Mutating a nanobody against an ArsR-type helix-turn-helix protein

The target is an HTH arsR-type domain-containing protein. The site on it spans helices bearing acidic, basic and nonpolar side chains, along with neighboring strands and loops.

Target sequence: MSKQELPLVDAGQACCAPLVCAPLTEAEAGELAPLFKAIGDPVRLRLLSLIACHEGGEACVCDLTDAFELTPPTISHHLKVLKQAGLIDSQRRGTWVYYWLNPGVLERLSAVLGPRALVSA

Starting nanobody sequence: EVQLVESGGGVVQPGGSLRLSCAASGFTFSDYSMYWYRQAAGIERELIARITRRGSTLYVDSVKGRFTISRDNSENTMYLQMNSLRAEDTGLYYCAKEGVPEETDDIILIWGQGTLVTVSS

Structure prediction before any mutation:
């Protein structure tokens, strides 16, 4: 009795492990990768956090530049990278520009990395 | 119109002291973080010190313990006290504020004309 090969003769079983969820498609990966590239920097990650944590969900650029040991033009460059990636948006209000996270963007990123149960809604 | 006028530069021996002033007008001084930069011959302007709207200070390593930035909001004036001056501190010292030009979201620096500091024996 050769028990080692009997389970493998069950018809319909794949020789490789089956998928347990839907992997990202090429199109989905193409849409998400620029977002991860934009946050893959310590300064930009801190900027996103600062913006998200400001009361009202909006941060004045003056508070963002004050939080760093970097020059205002350097912070401006990082904010542009985040904005061009679609992670944040901005509006001039009088003398200052205000920044906020685009709705749902953090949910999109967390859905890629989180348990499937977090996206069952 | 925004104006920043530096003064207090001059010739001083190594180990000496100078106090620079930046007189500001054309904007609400107390609403802005203020900066000191310097430029040695043939080199780009480099950050020296920053003082935030709330009075928090930042210094580059080369001047820590020797330079003190301060502001007097009632006089619309920022100061740089420079002690224990060295030959490498020679350069043109600029006062700056951050700004956002009307046609762009870029954060830029708005500069004064500079005051010359020469440290020589």
């Amino acid at each position: 009795m050769s028990k080692q090969e009997l389970p493998l003769v069950d018809a319909g079983q794949a020789c490789c492990a089956p998928l347990v969820c839907a992997p990202l498609t090429e199109a989905e990966a193409g849409e998400l990768a620029p977002l991860f590239k934009a946050i893959g920097d310590p300064v930009r990650l801190r900027l996103l956090s600062l913006i998200a944590c400001h009361e009202g969900g909006e941060a004045c650029v003056c508070d963002l530049t004050d939080a760093f040991e970097l020059t205002p033009p350097t912070i401006s460059h990082h904010l542009k990278v985040l904005k061009q990636a679609g992670l944040i948006d901005s509006q001039r209000r009088g003398t200052w520009v205000y920044y906020w996270l685009n709705p749902g963007v953090l949910e999109r990123l967390s859905a890629v990395l989180g348990p499937r149960a977090l996206v069952s809604a | 119109e925004v104006q920043l006028v530096e003064s207090g530069g001059g010739v001083v021996q190594p180990g000496g002291s100078l106090r620079l002033s930046c007189a500001a007008s054309g904007f609400t001084f107390s609403d802005y973080s203020m900066y000191w930069y310097r430029q040695a011959a043939g080199i780009e302007r480099e950050l020296i010190a920053r003082i935030t709207r709330r009075g928090s200070t930042l210094y580059v390593d080369s001047v820590k313990g020797r330079f003190t930035i301060s502001r007097d909001n009632s006089e619309n004036t920022m100061y740089l006290q420079m002690n224990s001056l060295r030959a490498e501190d020679t350069g043109l010292y600029y006062c700056a504020k951050e700004g956002v030009p009307e046609e762009t979201d870029d954060i830029i620096l708005i500069w004064g004309q500079g005051t010359l500091v020469t440290v020589s024996s």

Numbering is sequential along each chain and follows no antibody scheme. The nanobody's CDR1 and CDR2 meet an acidic stretch of the target around Asp63, Asp66 and Glu69, while CDR3 reaches target Pro72, Lys80, Lys83, Arg92 and Trp96. All structures and binding effects here come from computation, not measurement. Each step mutates the baseline, the best nanobody so far, and is compared with it.

The first step is Y32F+L109N. Tyr32 in CDR1 rests against target Thr95 and Trp96, and Leu109 in CDR3 against target Pro72 and Pro73. The pair is predicted to be neutral, so the baseline stands. Phe32 keeps both contacts, while Asn109 touches only Pro73. Full nonpolar coverage of the two prolines by this position may be unnecessary, although paired mutations can mask each other.

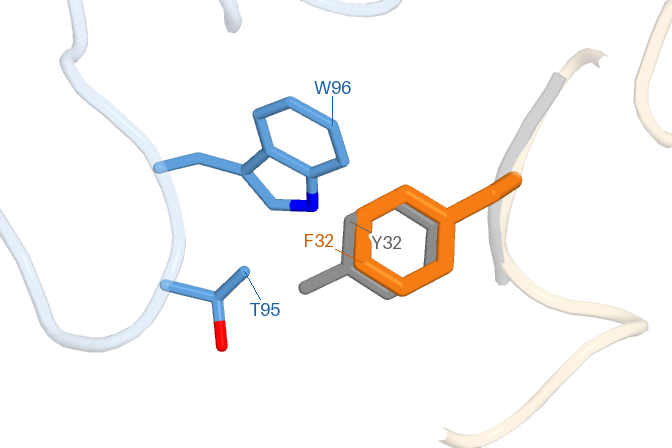
Y32F beside target Thr95 and Trp96, with the old side chain in gray, the new one in orange and target residues in blue. Throughout, dashed lines are the polar contacts of just the one model drawn; the text goes by what most predictions agree on, which may be fewer bonds.

Next comes R50L+I107V. Arg50 in CDR2 hydrogen-bonds to the backbone of target Asp66 and Phe68. Ile107 in CDR3 lies against target Val61, Pro72 and Ser76, and its backbone hydrogen-bonds to that serine. The combination is predicted to be deleterious and is dropped. No reliable bound structure emerges. Leucine cannot supply arginine's hydrogen bonds, and valine fills less space than isoleucine, so either could be responsible.

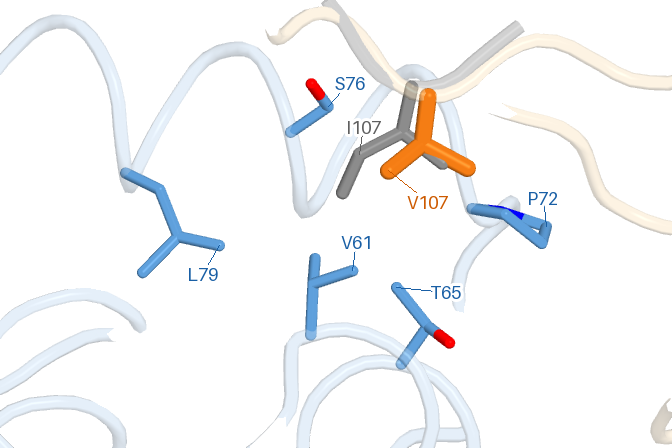
I107V with target Val61, Thr65, Pro72, Ser76 and Leu79.

Y32F is then tried alone, removing the hydroxyl from the ring that touches target Thr95 and Trp96. Its predicted effect is neutral, and tyrosine stays. Phenylalanine meets the same residues, which suggests that the ring makes this contact and the hydroxyl adds little.

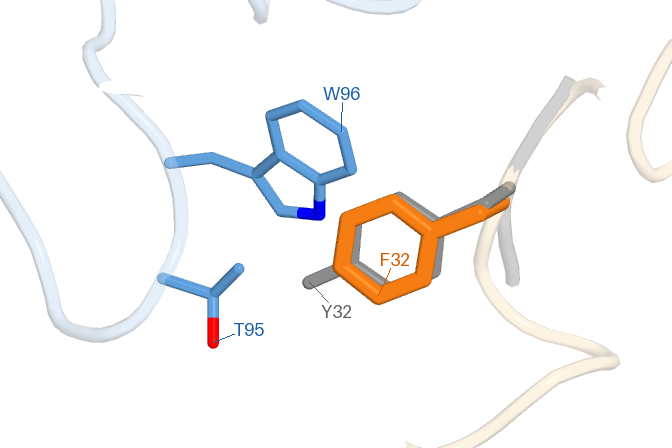
Y32F next to target Thr95 and Trp96.

R53L replaces a CDR2 arginine that touches target Cys62 and forms salt bridges with target Asp63 and Asp66. This is predicted to be deleterious, and the baseline is unchanged. The complex is too uncertain for new contacts to be read. One possibility is that leucine suits this acidic patch poorly, shielding carboxylates from water while offering them no hydrogen bond.

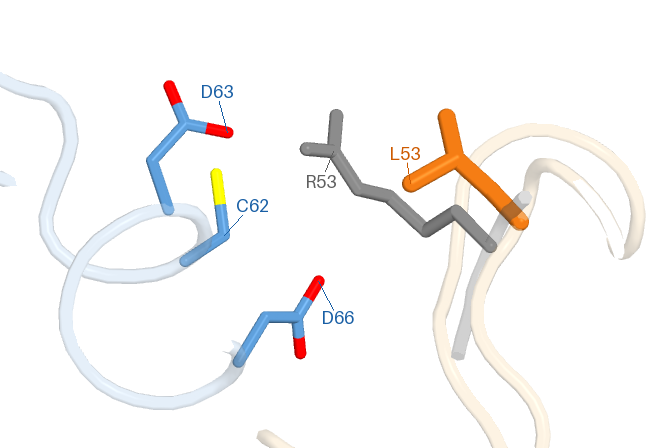
R53L with target Cys62, Asp63 and Asp66.

D105E lengthens an acidic CDR3 side chain by one methylene. Asp105 forms a salt bridge with target Lys83 and a hydrogen bond with target Ser90. The mutation is predicted to be beneficial and enters the baseline. Glu105 keeps both interactions and also touches target Val97, while the backbone of nanobody Thr104 gains a hydrogen bond to target Arg92. The extra reach may let the carboxylate meet its partners with the loop in a more comfortable position.

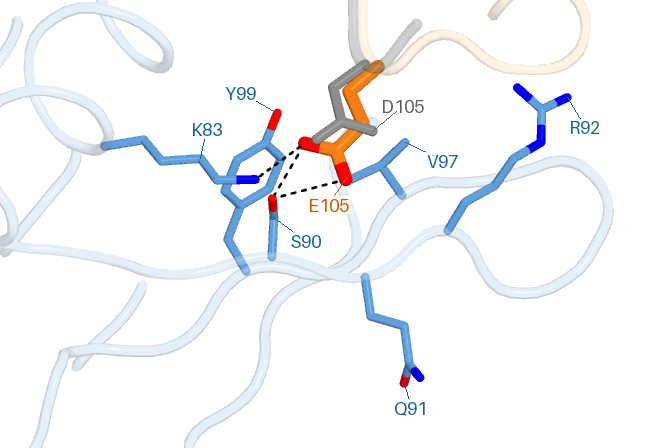
D105E among target Lys83, Ser90, Arg92 and Val97.

On this baseline, R53H+T104H alters two loops. Nanobody Arg53 now touches target Cys62 and pairs with target Asp63, and Thr104 has its backbone bond to target Arg92. The result is predicted to be strongly deleterious, and neither histidine is kept. The nanobody cannot be placed on the target with confidence. A rigid, mostly uncharged ring might fit poorly at either position, but the two effects cannot be separated.

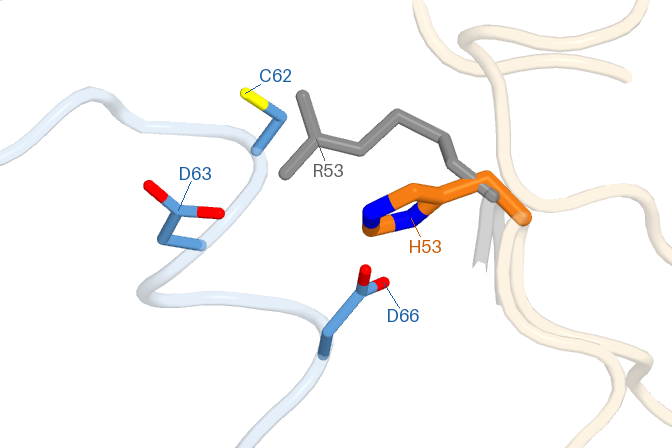
R53H near target Cys62, Asp63 and Asp66.

E98M+V100I changes two CDR3 residues. Glu98 hydrogen-bonds to target Thr65 and contacts target Pro72 and Trp96, with its negative charge close to that of target Asp66. Val100 lies against target Arg92 and Trp96 and bonds to the arginine through its backbone. Together the mutations are predicted to be beneficial, and both are carried forward. Met98 nestles against target Cys62, Thr65, Pro72 and Trp96, while Ile100 keeps valine's contacts and adds target Val97. Relief of charge repulsion and fuller nonpolar packing are likely reasons, though this step credits neither mutation alone.

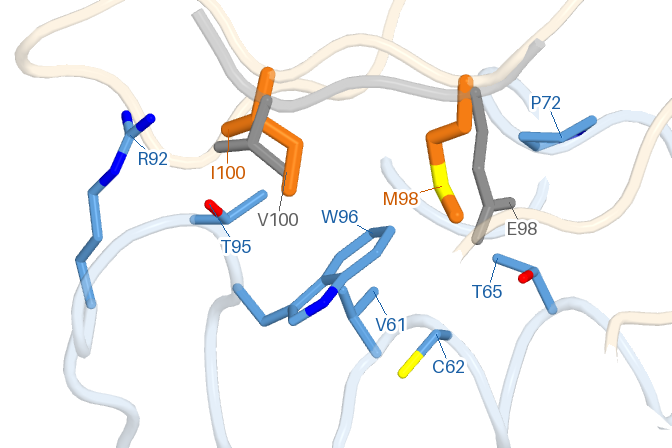
E98M+V100I with target Cys62, Thr65, Pro72, Arg92 and Trp96.

In S33K+L58Y, the CDR1 serine being replaced hydrogen-bonds to target Asp66, and the CDR2 leucine leans on target Glu69. The step is predicted to be deleterious and is discarded. Tyr58 still touches Glu69. Lys33 lies against Asp66, forms a salt bridge with it and hydrogen-bonds to target Thr65. However, nanobody Thr52 loses contact with target Asp66, as does nanobody Arg53 with target Cys62. The larger side chains may displace CDR2, costing more than the salt bridge returns.

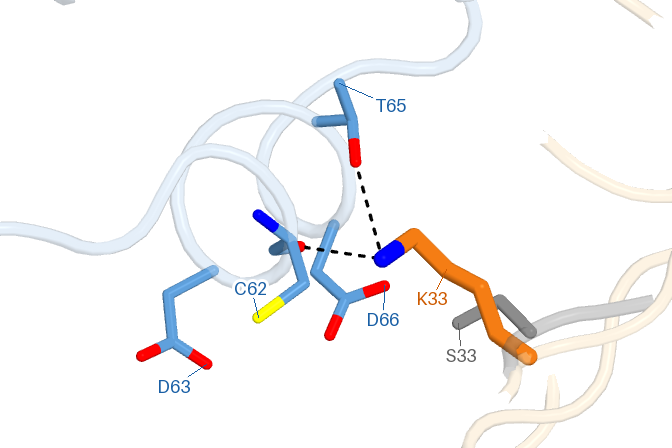
S33K with target Cys62, Asp63, Thr65 and Asp66.

S33T adds a methyl group to the serine that bonds to target Asp66. The prediction is neutral, so serine remains. Threonine makes the same hydrogen bond, suggesting that either small hydroxyl-bearing side chain serves here.

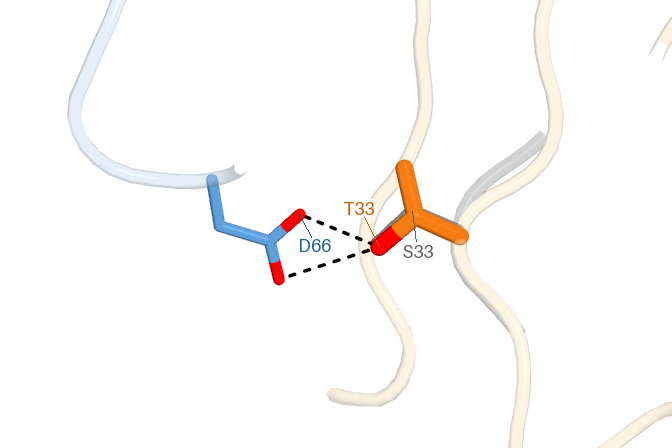
S33T beside target Asp66.

G99H puts a side chain on a CDR3 glycine that has no persistent contact with the target. It is predicted to be beneficial and joins the baseline. His99 has no persistent contact either. Elsewhere, framework Leu47 now touches target Thr71, while nanobody Thr104 loses its bond to target Arg92 and nanobody Ile107 its contact with target Val61. These shifts do not explain the gain. Replacing a flexible glycine might restrain the loop in a useful shape, but that is conjecture.

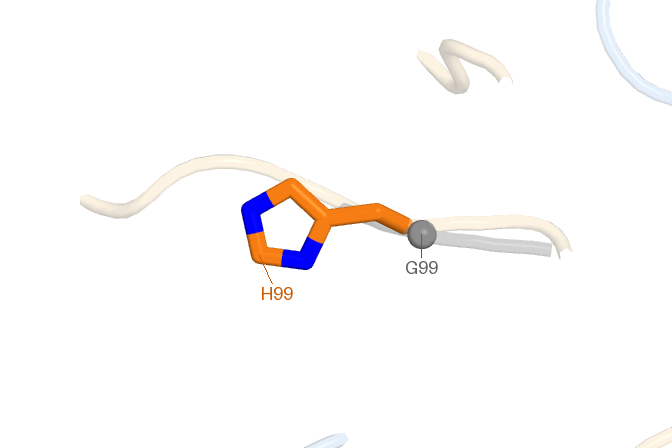
G99H, with no target residue near enough to be drawn.

E105D restores the original aspartate in place of the glutamate that engages target Lys83, Ser90 and Val97. The reversion is predicted to be deleterious, so Glu105 stays. Asp105 reaches the same partners, and nanobody Arg54 even gains a salt bridge with target Asp63. Merely touching Val97 therefore cannot explain glutamate's advantage, which more plausibly lies in the geometry that a longer side chain allows.

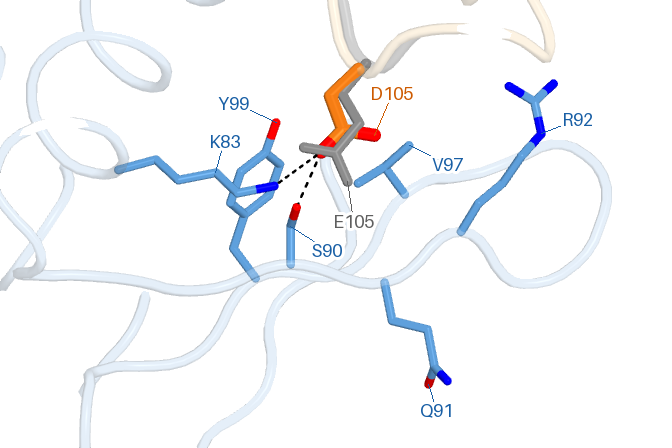
E105D among target Lys83, Ser90, Arg92 and Val97.

L58F introduces an aromatic ring where the CDR2 leucine rests on target Glu69. This exchange is predicted to be neutral and is not adopted. Phe58 rests on the same glutamate, so its larger surface apparently finds nothing further to use.

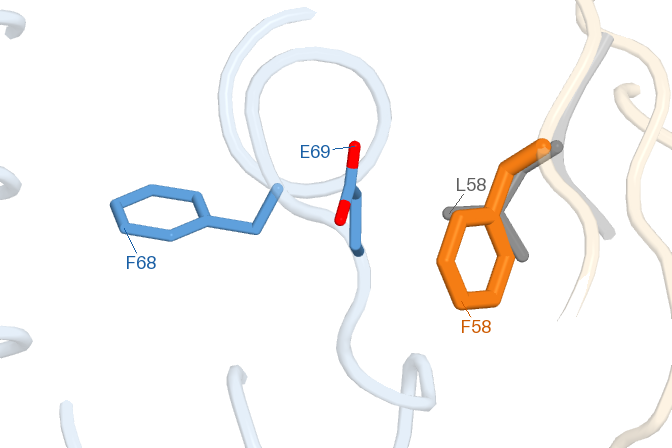
L58F with target Phe68 and Glu69.

P101Y replaces a CDR3 proline whose backbone hydrogen-bonds to target Arg92. A deleterious effect is predicted, and proline is retained. Tyr101 only grazes the arginine. Nanobody Ile100 also parts from target Val97, and framework Leu47 from target Thr71. Proline's constrained backbone probably helps present this stretch of the loop to the target's strands, though tyrosine's bulk could also interfere.

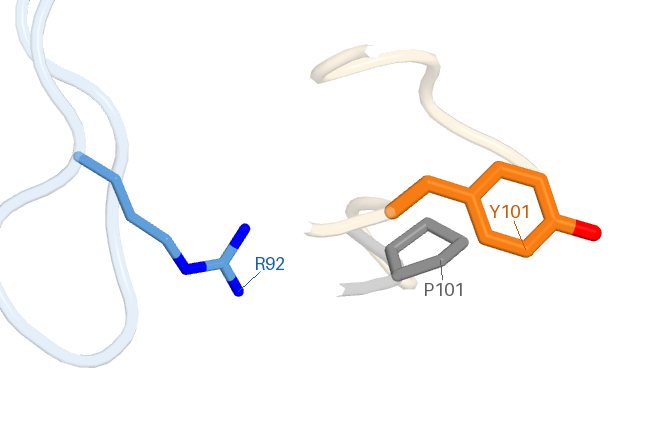
P101Y beside target Arg92.

S33Q offers a longer, uncharged polar side chain in place of the serine bonded to target Asp66. It is predicted to be deleterious and is set aside. Gln33 lies against Asp66 and hydrogen-bonds to both it and target Thr65. Nanobody Thr104 regains its bond to target Arg92, while framework Leu47 leaves target Thr71. The contacts alone do not account for the loss. Alongside the threonine and lysine steps, it suggests that this position prefers a short side chain.

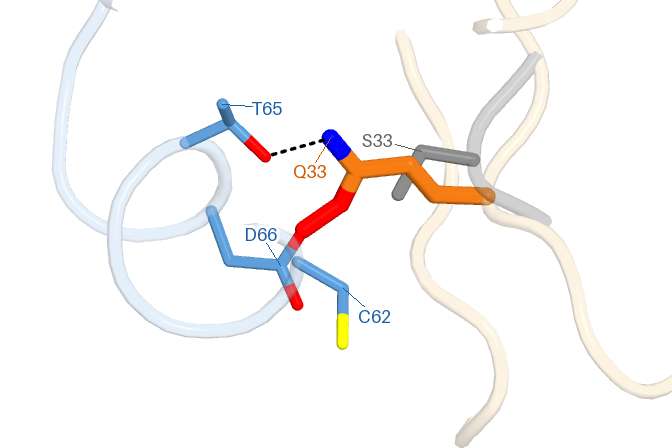
S33Q with target Cys62, Thr65 and Asp66.

I100V+E105D shortens two CDR3 side chains. Ile100 contacts target Arg92, Trp96 and Val97, and Glu105 contacts target Lys83, Ser90 and Val97. The double reversion is predicted to be deleterious, leaving the baseline intact. Val100 no longer reaches Val97, whereas Asp105 keeps its partners. Nanobody Ile107 regains target Val61, and framework Leu47 loses target Thr71. Because E105D is already unfavorable alone, this step does not establish how much Ile100 contributes.

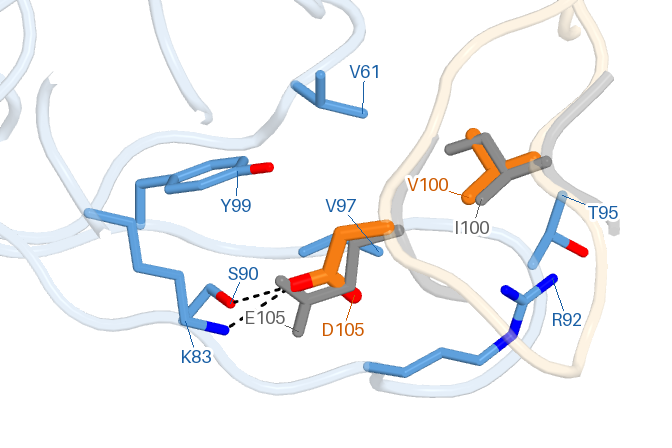
I100V+E105D with target Lys83, Ser90, Arg92 and Val97.

Y35H swaps the CDR1 tyrosine lying against target Pro72 for a smaller, more polar ring. The outcome is predicted to be neutral, and Tyr35 is kept. His35 still meets the proline, so either ring seems adequate. Framework Tyr37 takes over from Leu47 at target Thr71, and nanobody Arg54 and Thr104 gain bonds to target Asp63 and Arg92, respectively, with no net benefit.

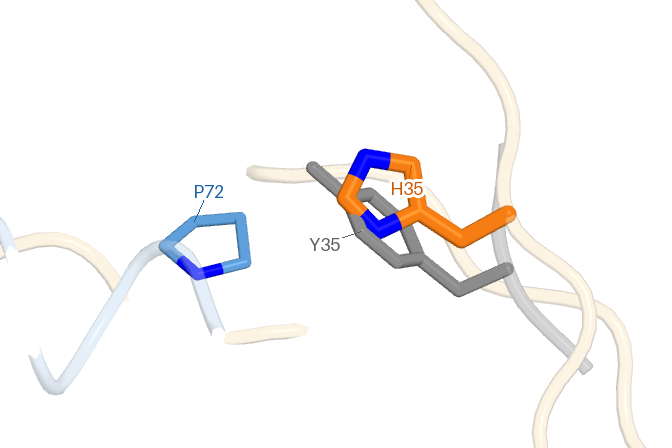
Y35H against target Pro72.

R53N puts a small amide in place of the arginine that touches target Cys62 and forms salt bridges with target Asp63 and Asp66. The mutation is predicted to be neutral, and the baseline holds. Asn53 makes no lasting contact, nanobody Arg50 loses its bond to target Phe68, and framework Tyr37 gains contact with target Thr71. The salt bridges thus appear dispensable in this baseline. Asparagine may be tolerated where leucine is not because it is small and polar, although the intervening CDR3 mutations could also matter.

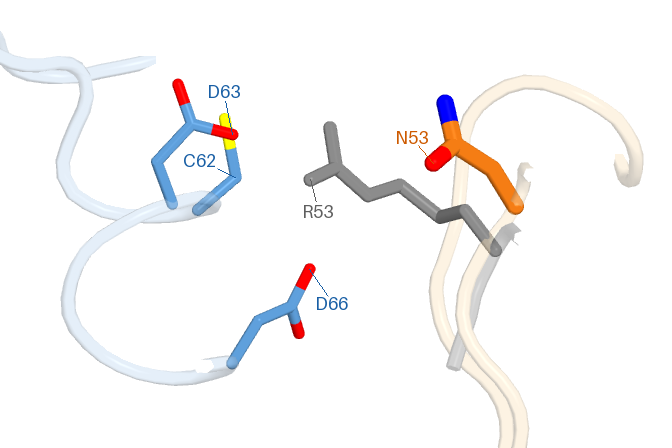
R53N near target Cys62, Asp63 and Asp66.

L58N makes the CDR2 residue resting on target Glu69 polar. The predicted effect is neutral, and leucine stays. Asn58 keeps the contact and adds a hydrogen bond to the glutamate. That bond may do little more than replace ones that both groups would otherwise make with water.

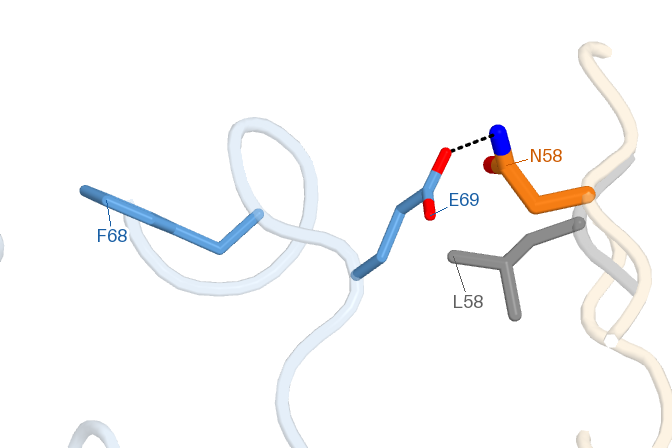
L58N with target Phe68 and Glu69.

The best design overall carries E98M+G99H+V100I+D105E, all in CDR3. It is predicted to bind far better than the starting nanobody, and its interface is modelled with confidence.

Final nanobody sequence: EVQLVESGGGVVQPGGSLRLSCAASGFTFSDYSMYWYRQAAGIERELIARITRRGSTLYVDSVKGRFTISRDNSENTMYLQMNSLRAEDTGLYYCAKMHIPEETEDIILIWGQGTLVTVSS

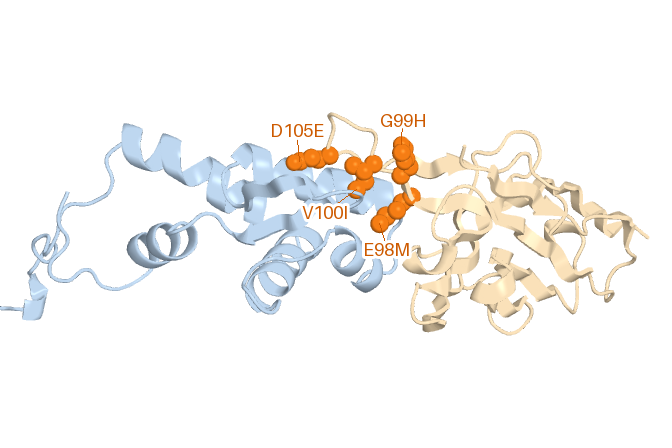
The final complex, with the target in pale blue, the nanobody in pale orange and the side chains that differ from the start as orange spheres.

Against this target, the predictions favor a CDR3 that fits closely across the helices and strands. They prefer Met98 and Ile100 as a pair, placing nonpolar side chains against target Cys62, Pro72, Trp96 and Val97 and removing a negative charge near target Asp66. They favor glutamate over aspartate at position 105, facing target Lys83 and Ser90, proline at 101 beside target Arg92, and histidine over glycine at 99, perhaps for loop shape. Nanobody Asp106 pairs with target Lys80, and nanobody Ile107 lies on target Pro72 and Ser76, though neither is tested alone.

In CDR1 and CDR2, the predictions favor serine or threonine at position 33 to bond with target Asp66, and arginine or asparagine at 53. The alternative rings tried at 32 and 35 are tolerated, and 58 accepts aliphatic, aromatic or polar side chains. The changes to avoid are long side chains at 33, leucine at 53, tyrosine at 101, a shorter acid at 105, and the combinations R50L+I107V and especially R53H+T104H.